An aspartate in a short acidic loop between helices sits at the middle of this site on small ribosomal subunit protein bS20 from Bacillales. The binder facing it is an antibody Fv. All structures and effects described here come from computation, not from experiment.

Target sequence: MPNIKQAKKRARKSEEQRVKNQAFKSSMRTAIKEFDKKVEADDIEGAKNVFVLAEQKLDKAAQKGLIHKNTAARKKSQLERKLNQAQATAS

Starting design: VH: QVQLVQSGAEVKKPGASVKVSCKAFGYIFTDFFIHWVRQAPGQGLEWVGWINPGSGKTNYAQKFQGRVTMTRDTSISTAYMELSRLRSDDTAVYYCARRGVWHNGLPIWGQGTMVTVSS VL: DIQMTQSPSSVSASVGDRVTIACRASESIYTSLNWYQQRPGKAPQLLIYAASKLESGVPSRFSGSGSGTDFTLTINSLQPEDFATYYCQQYYSSSRTFGGGTKLEIK

Folding the sequences together gives this model.
């Protein structure tokens, strides 16, 4: 173990990053859940606001490598379809 | 254009049930929730609940839980509200309403259905 | 349920006056508030949504303000056709609630 201080520092930073990544994924899932709740409660104004937030978190999660880009794109498309249905705007 | 047309006035005895209809015109019925709102004579507005005509899912005000049932028939673009075990204080005009396309205000209202509960 | 309290319950005013009507929520509803006008024997008509946004076709003398728990409907330069009862309504929760109403009488 040639450098115990550096190994301990790296282990602590790795654990801190893992906890941050889990918290971010949790916040992303919470935003998606809140979007669905707003749509299901006939709250189109709230749904639009949370859609923007959920879209941002999906993009950021993909950017961080926490989910694949195609997963993020597919989920954003699903949310957008739900929002369009709630607005009676089929295009 | 977009409108909601309700069934005619009802006179009922205490303990009976009433079913009010609300027919939608001028838009895709399954795309918007229908809200039900009532108003006793000389009193304020009271929200009863909503139905999602696409899924059939409902949400009722706590006061009406167990006595109200909201349904719909998508083949005729019609929503229904049934209130059971009627009491004299259920005497009211019952409205159906729909939100705007882009916001949560209720700009679209039916003409109202008077339900009178008397012995 | 979120309770909505309106004040005053009634008000008398003259044509041309500025009238304000208050609505208070029992907890924060952010800006999730509608205002309605109801003339006798008619269904309610939407005036304001999202606390401050004017519905299409509503005269500009109507305005709404507030956020959180305290909200105001203002009518600038009151007109004879403004004789009606006014209701606030929250939609922050899935279970909507209305205020008790404010009756506006014009002298």
């Amino acid at each position: 173990m040639p450098n115990i201080k550096q190994a301990k520092k790296r282990a602590r930073k790795s654990e801190e990053q893992r906890v941050k990544n889990q918290a971010f994924k949790s916040s992303m899932r919470t935003a998606i859940k809140e979007f669905d709740k707003k749509v299901e409660a006939d709250d189109i104004e709230g749904a639009k606001n949370v859609f923007v937030l959920a879209e941002q978190k999906l993009d950021k999660a993909a950017q961080k490598g926490l989910i694949h880009k195609n997963t993020a794109a597919r989920k954003k498309s699903q949310l957008e379809r739900k929002l369009n249905q709630a607005q009676a705007t089929a295009s | 254009q977009v409108q909601l047309v309700q069934s005619g006035a009802e006179v009922k005895k205490p303990g009976a049930s009433v079913k009010v209809s609300c027919k939608a015109f001028g838009y895709i019925f399954t795309d918007f929730f229908i809200h039900w709102v009532r108003q006793a004579p000389g009193q304020g507005l009271e929200w009863v609940g909503w139905i999602n005509p696409g899924s059939g899912k409902t949400n009722y005000a706590q006061k009406f839980q167990g006595r109200v049932t909201m349904t719909r028939d998508t083949s005729i673009s019609t929503a229904y509200m049934e209130l059971s075990r009627l009491r004299s204080d259920d005497t009211a005009v019952y409205y159906c309403a729909r939100r705007g396309v882009w916001h949560n205000g209720l700009p679209i209202w039916g003409q109202g259905t008077m339900v009178t509960v008397s012995s | 349920d979120i309770q909505m309290t309106q004040s005053p319950s009634s008000v008398s005013a003259s044509v041309g006056d500025r009238v304000t009507i208050a609505c208070r929520a029992s907890e924060s509803i952010y800006t999730s508030l509608n205002w309605y006008q109801q003339r006798p024997g008619k269904a309610p008509q939407l005036l304001i949504y999202a606390a401050s946004k004017l519905e299409s076709g509503v005269p500009s003398r109507f305005s709404g303000s507030g956020s959180g728990t305290d909200f105001t409907l203002t009518i600038n330069s009151l007109q004879p056709e403004d004789f009606a009862t006014y209701y606030c309504q929250q939609y922050y929760s899935s279970s909507r609630t209305f205020g008790g109403g404010t009756k506006l009488e014009i002298k």

Numbering runs sequentially along each chain, without an antibody scheme. Binder residues are marked heavy or light, and all others belong to the target. The central aspartate is D42, flanked by E40, D43 and E45, and the site also takes in the target's C-terminal stretch from Q85 onward. Each variant is made from the best design so far, called the working design, and compared with it.

## Light R96->W

Q: Would light R96->W disrupt binding to the target?

A: Yes, binding is predicted to suffer. Light R96, in CDR-L3, hydrogen-bonds to the backbone of target A41 and D42, whereas the tryptophan cannot be placed reliably. A rigid ring is probably a poor substitute for arginine's long reach and hydrogen-bond donors. The arginine stays.

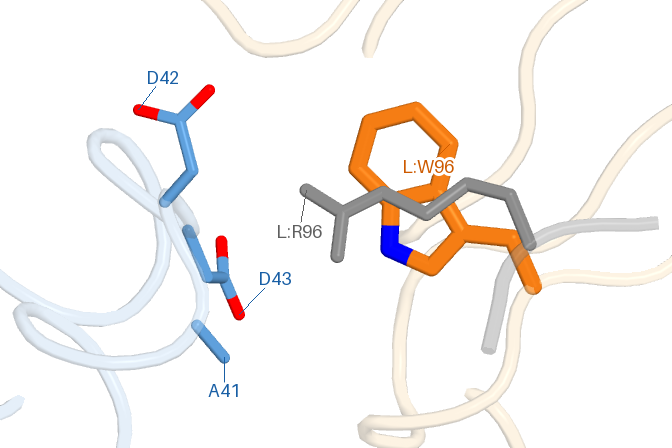
Light R96->W beside target A41, D42 and D43, with the old side chain gray, the new one orange and target residues blue. The close-ups each come from a single predicted structure, whose polar contacts are dashed; the description keeps to bonds found in a majority of the models.

## Light Y49->L

Q: Does light Y49->L weaken the interaction between binder and target?

A: No, the modelled interaction is essentially unaffected. This framework tyrosine only grazes target E45, and leucine makes no lasting contact, so there seems to be little to lose. The mutation is not kept.

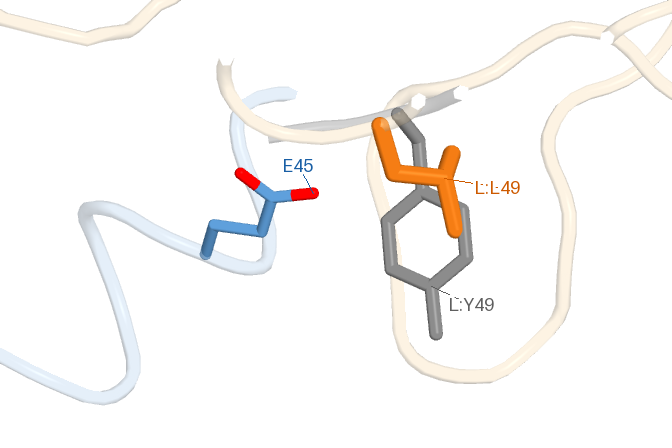
Light Y49->L with target E45.

## Heavy W102->D

Q: What is the verdict on heavy W102->D: tighter, looser or the same?

A: Tighter, by prediction. The CDR-H3 tryptophan rests against target Q87 and T89 while its backbone hydrogen-bonds to K48. Aspartate keeps that bond and gives up the packing, so the contacts alone do not explain the gain. A negative charge may suit the neighbourhood of K48, although no salt bridge appears. Heavy D102 joins the working design.

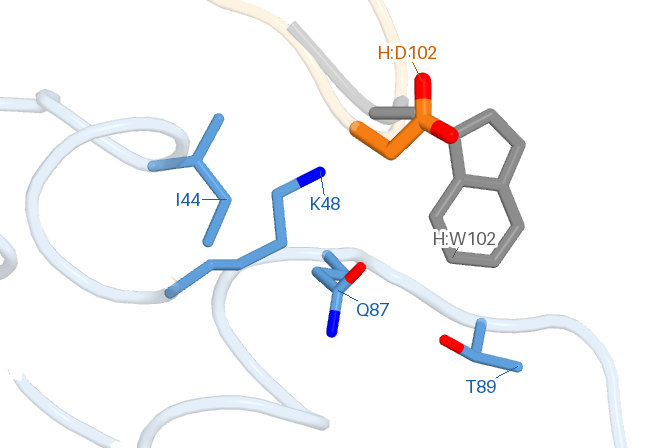
Heavy W102->D among target I44, K48, Q87 and T89.

## Light R96->F

Q: Weaker or stronger: the binder with light R96->F?

A: Weaker, in the model. The hydrogen bonds to the backbone of target A41 and D42 disappear, and phenylalanine, whose side chain cannot donate any, finds no consistent contact. Together with the tryptophan result, this suggests that aromatic bulk cannot do the arginine's job. Light R96 remains.

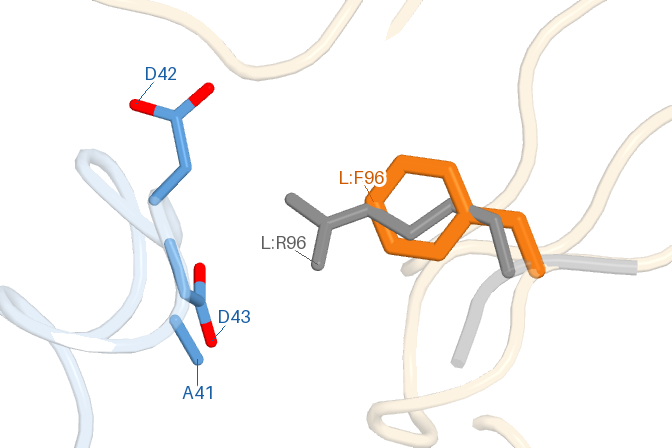
Light R96->F beside target A41, D42 and D43.

## Heavy G100->A

Q: Does the heavy G100->A variant hold on to the target more tightly?

A: Seemingly not; its predicted grip stays similar. Neither residue at this CDR-H3 position keeps in touch with the target, and the loop appears to accommodate the added methyl group. The working design keeps glycine.

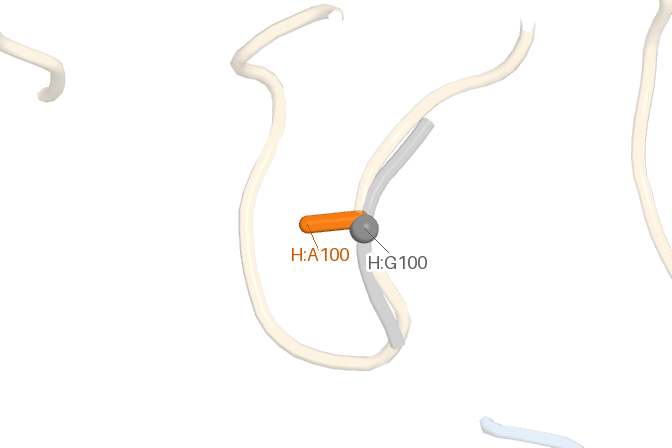
Heavy G100->A, with no target residue near enough to draw.

## Heavy H35->F and light A50->E

Q: If we swap in heavy H35->F and light A50->E, does the binder hold on any differently?

A: Yes, it is expected to lose some hold. Heavy H35, in CDR-H1, hydrogen-bonds to target D42, while phenylalanine can only lean against it. In CDR-L2, light A50 just brushes target E45, and glutamate presses a like charge against that residue. Heavy W50 also loses its packing with target E40. Either the missing bond or the repulsion could be responsible, and neither mutation is kept.

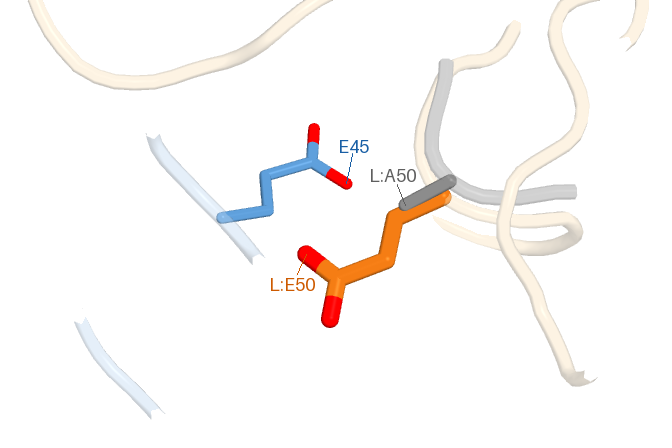
Light A50->E with target E45.

## Heavy R99->L and V101->F

Q: Would heavy R99->L with heavy V101->F disrupt binding?

A: Yes, predicted binding is severely disrupted. In CDR-H3, heavy R99 forms a salt bridge with target D42, lies against D42 and I44, and hydrogen-bonds to the backbone of A86, linking both parts of the site. Heavy V101 only skims target A86 and Q87. Neither replacement has a dependable modelled position. Losing the arginine is the likelier cause, though the larger phenylalanine may contribute. Both mutations are dropped.

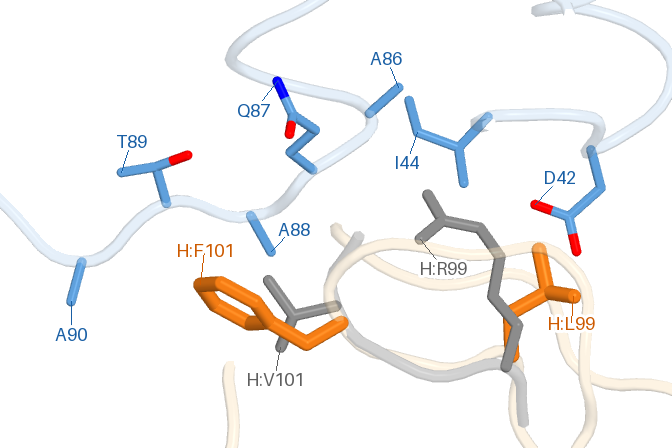
Heavy R99->L and V101->F laid onto the earlier design's pose, with target D42, I44 and A86 through A90.

## Heavy F33->T

Q: Does heavy F33->T weaken the interaction?

A: Yes, it greatly weakens the computed interaction. The ring of heavy F33, in CDR-H1, lies against target E40 and D42, and with threonine the model settles on no clear arrangement. A short, branched side chain probably cannot cover the same surface. The working design is unchanged.

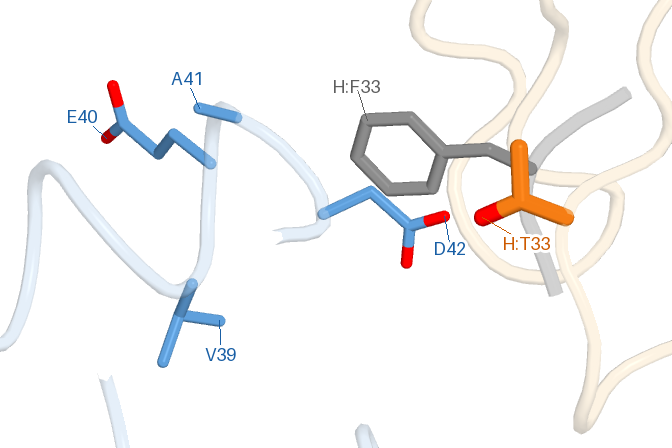
Heavy F33->T beside target V39, E40, A41 and D42.

## Heavy R99->Q and light Y49->P

Q: Heavy R99->Q with light Y49->P: tighter, looser or the same binding?

A: Far looser, the model predicts. Neither new residue can be located with confidence. Glutamine is polar but lacks the charge for heavy R99's salt bridge with target D42. Light Y49 hardly meets target E45 and tolerates leucine, which points toward the arginine as the main loss, but proline could also distort the framework. Neither mutation goes forward.

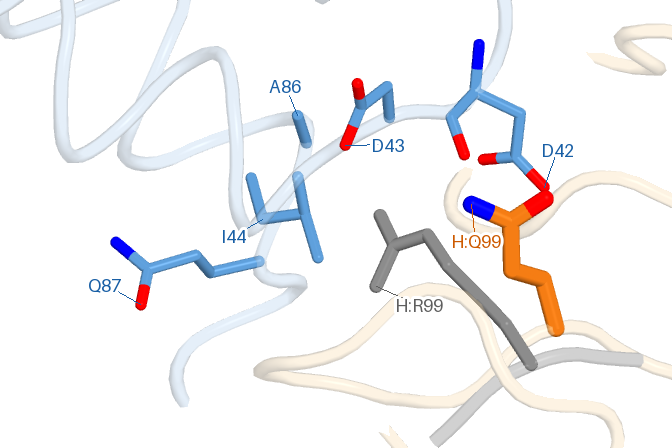
Heavy R99->Q laid onto the earlier design's pose, with target D42, D43, I44, A86 and Q87.

## Heavy G105->Y

Q: Is the binder weaker or stronger with heavy G105->Y?

A: Weaker, as computed. This CDR-H3 glycine is at the edge of contact with target E45, and tyrosine finds no stable partner. Around it, heavy V101 and D102 gain contacts with target Q87, and heavy N104 gains a bond to the E45 backbone. Meanwhile, heavy D31 no longer packs against target A88, nor heavy H103 against E45. The large ring may reshape the loop at a net cost, and glycine stays.

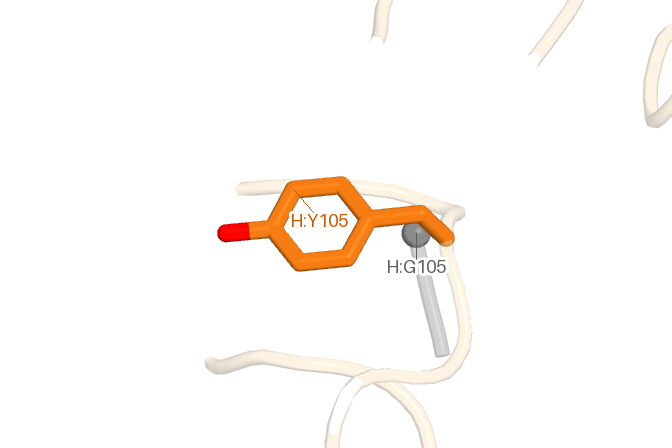
Heavy G105->Y, with no target residue within drawing range.

## Heavy F33->H and P107->A

Q: Does the variant with heavy F33->H and heavy P107->A hold on more tightly?

A: Seemingly yes; its predicted grip improves. Histidine keeps a ring against target D42 and adds a hydrogen bond to the E40 backbone. Heavy N52 now bonds to target E40, heavy K57 rests on E40 and heavy V101 on Q87, while heavy D31 loses its packing with A88. Heavy position 107, in CDR-H3, has no regular target contact before or after, but removing a proline could alter the loop. The credit cannot be divided, and both mutations enter the working design.

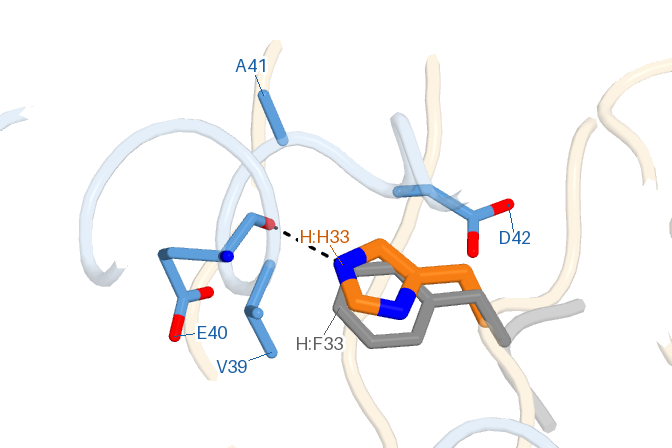
Heavy F33->H beside target V39, E40, A41 and D42.

## Light Y91->K

Q: If we swap in light Y91->K, does the hold on the target change?

A: Yes, the modelled hold loosens. This CDR-L3 tyrosine hydrogen-bonds to target E45 and packs against it. Lysine keeps the packing and forms salt bridges with D43 and E45, and heavy V101 gains contact with target T89. However, heavy W50 comes away from target E40 and A41, and light R96 loses its bond to the A41 backbone. The new charge pairs apparently do not repay the poorer fit nearby, so tyrosine stays.

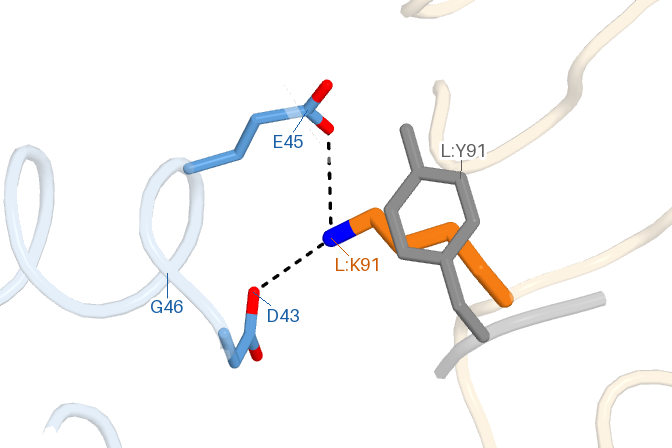
Light Y91->K with target D43, E45 and G46.

## Heavy N104->S

Q: Would heavy N104->S disrupt binding to the target?

A: No, predicted binding looks undisturbed. Heavy N104, in CDR-H3, hydrogen-bonds to target D43 and to the backbone of I44 and E45. Serine, also small and polar, still bonds to each of these residues, which may be why it serves as well. Light Y91 gains packing with target D43, while heavy N52, V101 and H103 lose contacts with E40, Q87 and E45, respectively. The working design retains asparagine.

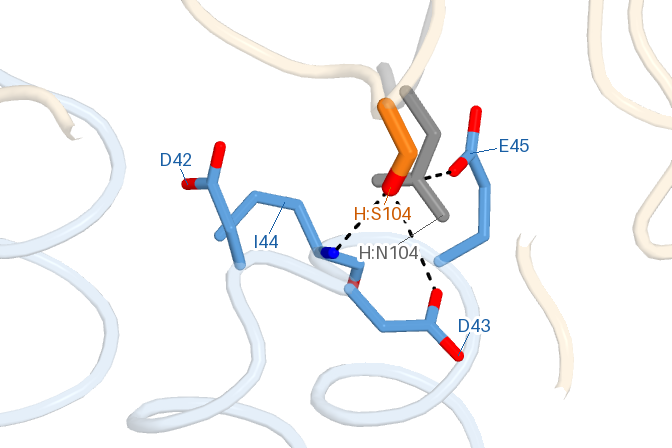
Heavy N104->S beside target D42, D43, I44 and E45.

## Heavy H103->K

Q: Does heavy H103->K weaken the interaction with the target?

A: No, the computed interaction is about the same. The CDR-H3 histidine sits against target E45, while lysine only brushes I44 and E45. It forms no salt bridge despite the acid nearby, and the histidine's packing seems to matter little. The mutation is set aside.

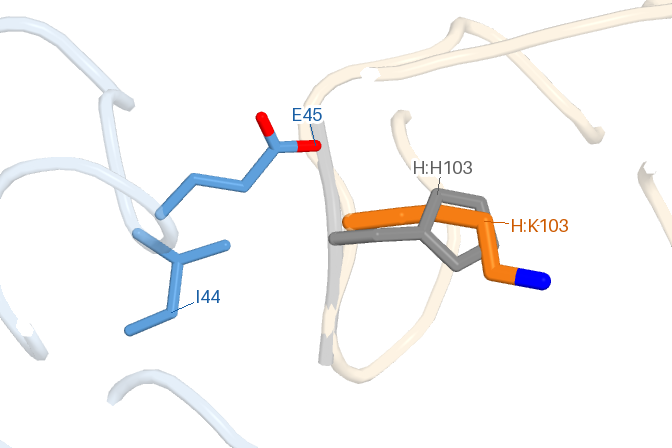
Heavy H103->K with target I44 and E45.

## Heavy I34->M

Q: How should we judge heavy I34->M: tighter, looser or the same?

A: The same, by prediction. Its CDR-H1 neighbours, heavy H33 and H35, both meet target D42, but neither isoleucine nor methionine engages the target. The side chain probably points into the antibody, where either hydrophobic residue fits. Isoleucine stays.

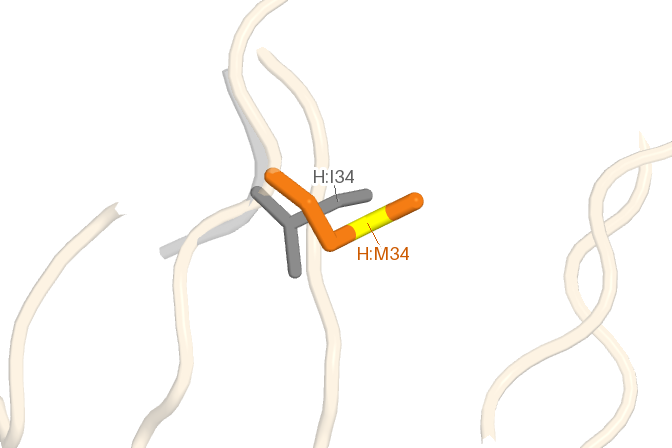
Heavy I34->M, with no target residue close enough to show.

## Heavy D31->N

Q: Weaker or stronger: the binder carrying heavy D31->N?

A: Stronger, in the model. The CDR-H1 aspartate hydrogen-bonds to target Q85. Asparagine packs against Q85 and bonds to the backbone of Q85 and A88, plausibly because its amide can donate to carbonyl oxygens where a carboxylate cannot. Nearby, heavy I28 gains packing and a backbone-to-backbone hydrogen bond with target T89, and heavy F32 settles against Q87. The working design takes on heavy N31.

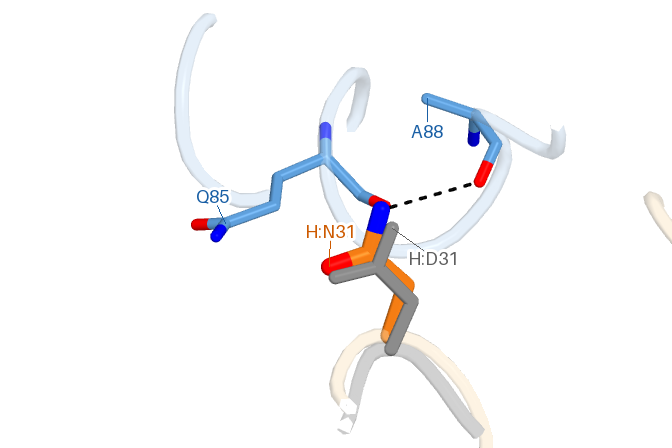
Heavy D31->N with target Q85 and A88.

## Light Y49->A

Q: Does the light Y49->A variant grip the target more tightly?

A: Seemingly not; its expected grip stays similar. Removing the framework ring ends only a glancing contact with target E45. As with leucine, the result suggests that this side chain adds little to the interface. The mutation is not adopted.

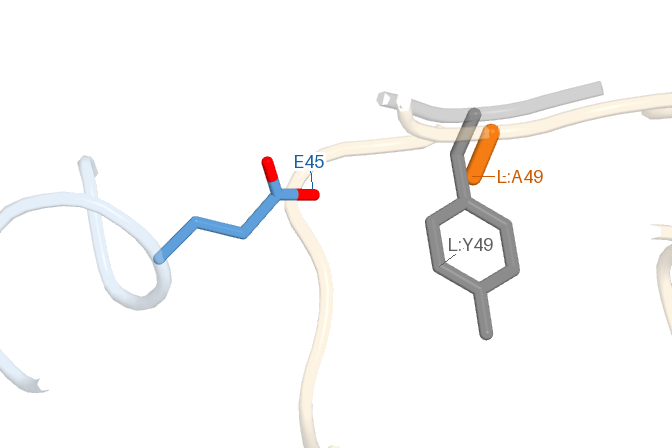
Light Y49->A with target E45.

## Heavy H33->F and N104->S

Q: With heavy H33->F and heavy N104->S swapped in, does the binder hold on any differently?

A: Not really; the prediction is much as before. Phenylalanine gives up the bond to the target E40 backbone but lies against E40 and D42, and serine still bonds to D43 and the backbone of I44 and E45. Light K53 gains a salt bridge with target E45 as heavy H103 and light Y91 stop packing there, among other shifts. Since heavy N104->S alone is also neutral, histidine may not by itself explain the earlier gain alongside heavy P107->A. Neither mutation is kept.

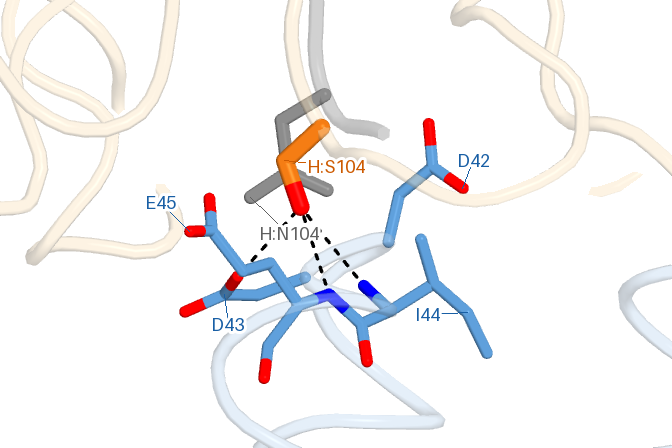
Heavy N104->S among target D42, D43, I44 and E45.

## The final design

The best design overall carries heavy D31->N, F33->H, W102->D and P107->A, with the light chain unchanged. It is predicted to bind far better than the start, and its interface is modelled with confidence.

Final sequence: VH: QVQLVQSGAEVKKPGASVKVSCKAFGYIFTNFHIHWVRQAPGQGLEWVGWINPGSGKTNYAQKFQGRVTMTRDTSISTAYMELSRLRSDDTAVYYCARRGVDHNGLAIWGQGTMVTVSS VL: DIQMTQSPSSVSASVGDRVTIACRASESIYTSLNWYQQRPGKAPQLLIYAASKLESGVPSRFSGSGSGTDFTLTINSLQPEDFATYYCQQYYSSSRTFGGGTKLEIK

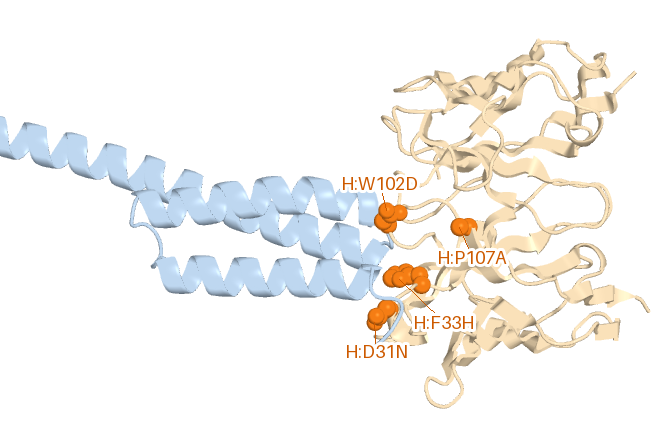
The whole final complex, with the target pale blue, the binder pale orange and side chains that differ from the start as orange spheres.

## What this target wants

Around target D42, the predictions favor arginine at heavy 99 for the salt bridge, arginine at light 96 for the loop backbone, and a ring, histidine or phenylalanine, at heavy 33. Heavy H35 adds a hydrogen bond, though the evidence for it and for heavy R99 comes from paired mutations. Along target D43 to E45, they favor tyrosine at light 91 and a small polar residue, asparagine or serine, at heavy 104.

Toward the target's C-terminus, they favor asparagine at heavy 31 as a donor to the backbone, and aspartate over tryptophan at heavy 102, near target K48. Heavy A107 is supported only as part of a pair. Light 49 and heavy 100, 34 and 103 tolerate the single mutations tried without benefiting.

The predictions argue against aromatics at light 96, threonine at heavy 33, bulk at heavy 105 and, less certainly, a neutral residue at heavy 99 or an acid at light 50 beside target E45. Even on this acidic site, added positive charge is no guarantee: lysine brings no predicted gain at heavy 103 and a loss at light 91, where the surrounding fit suffers.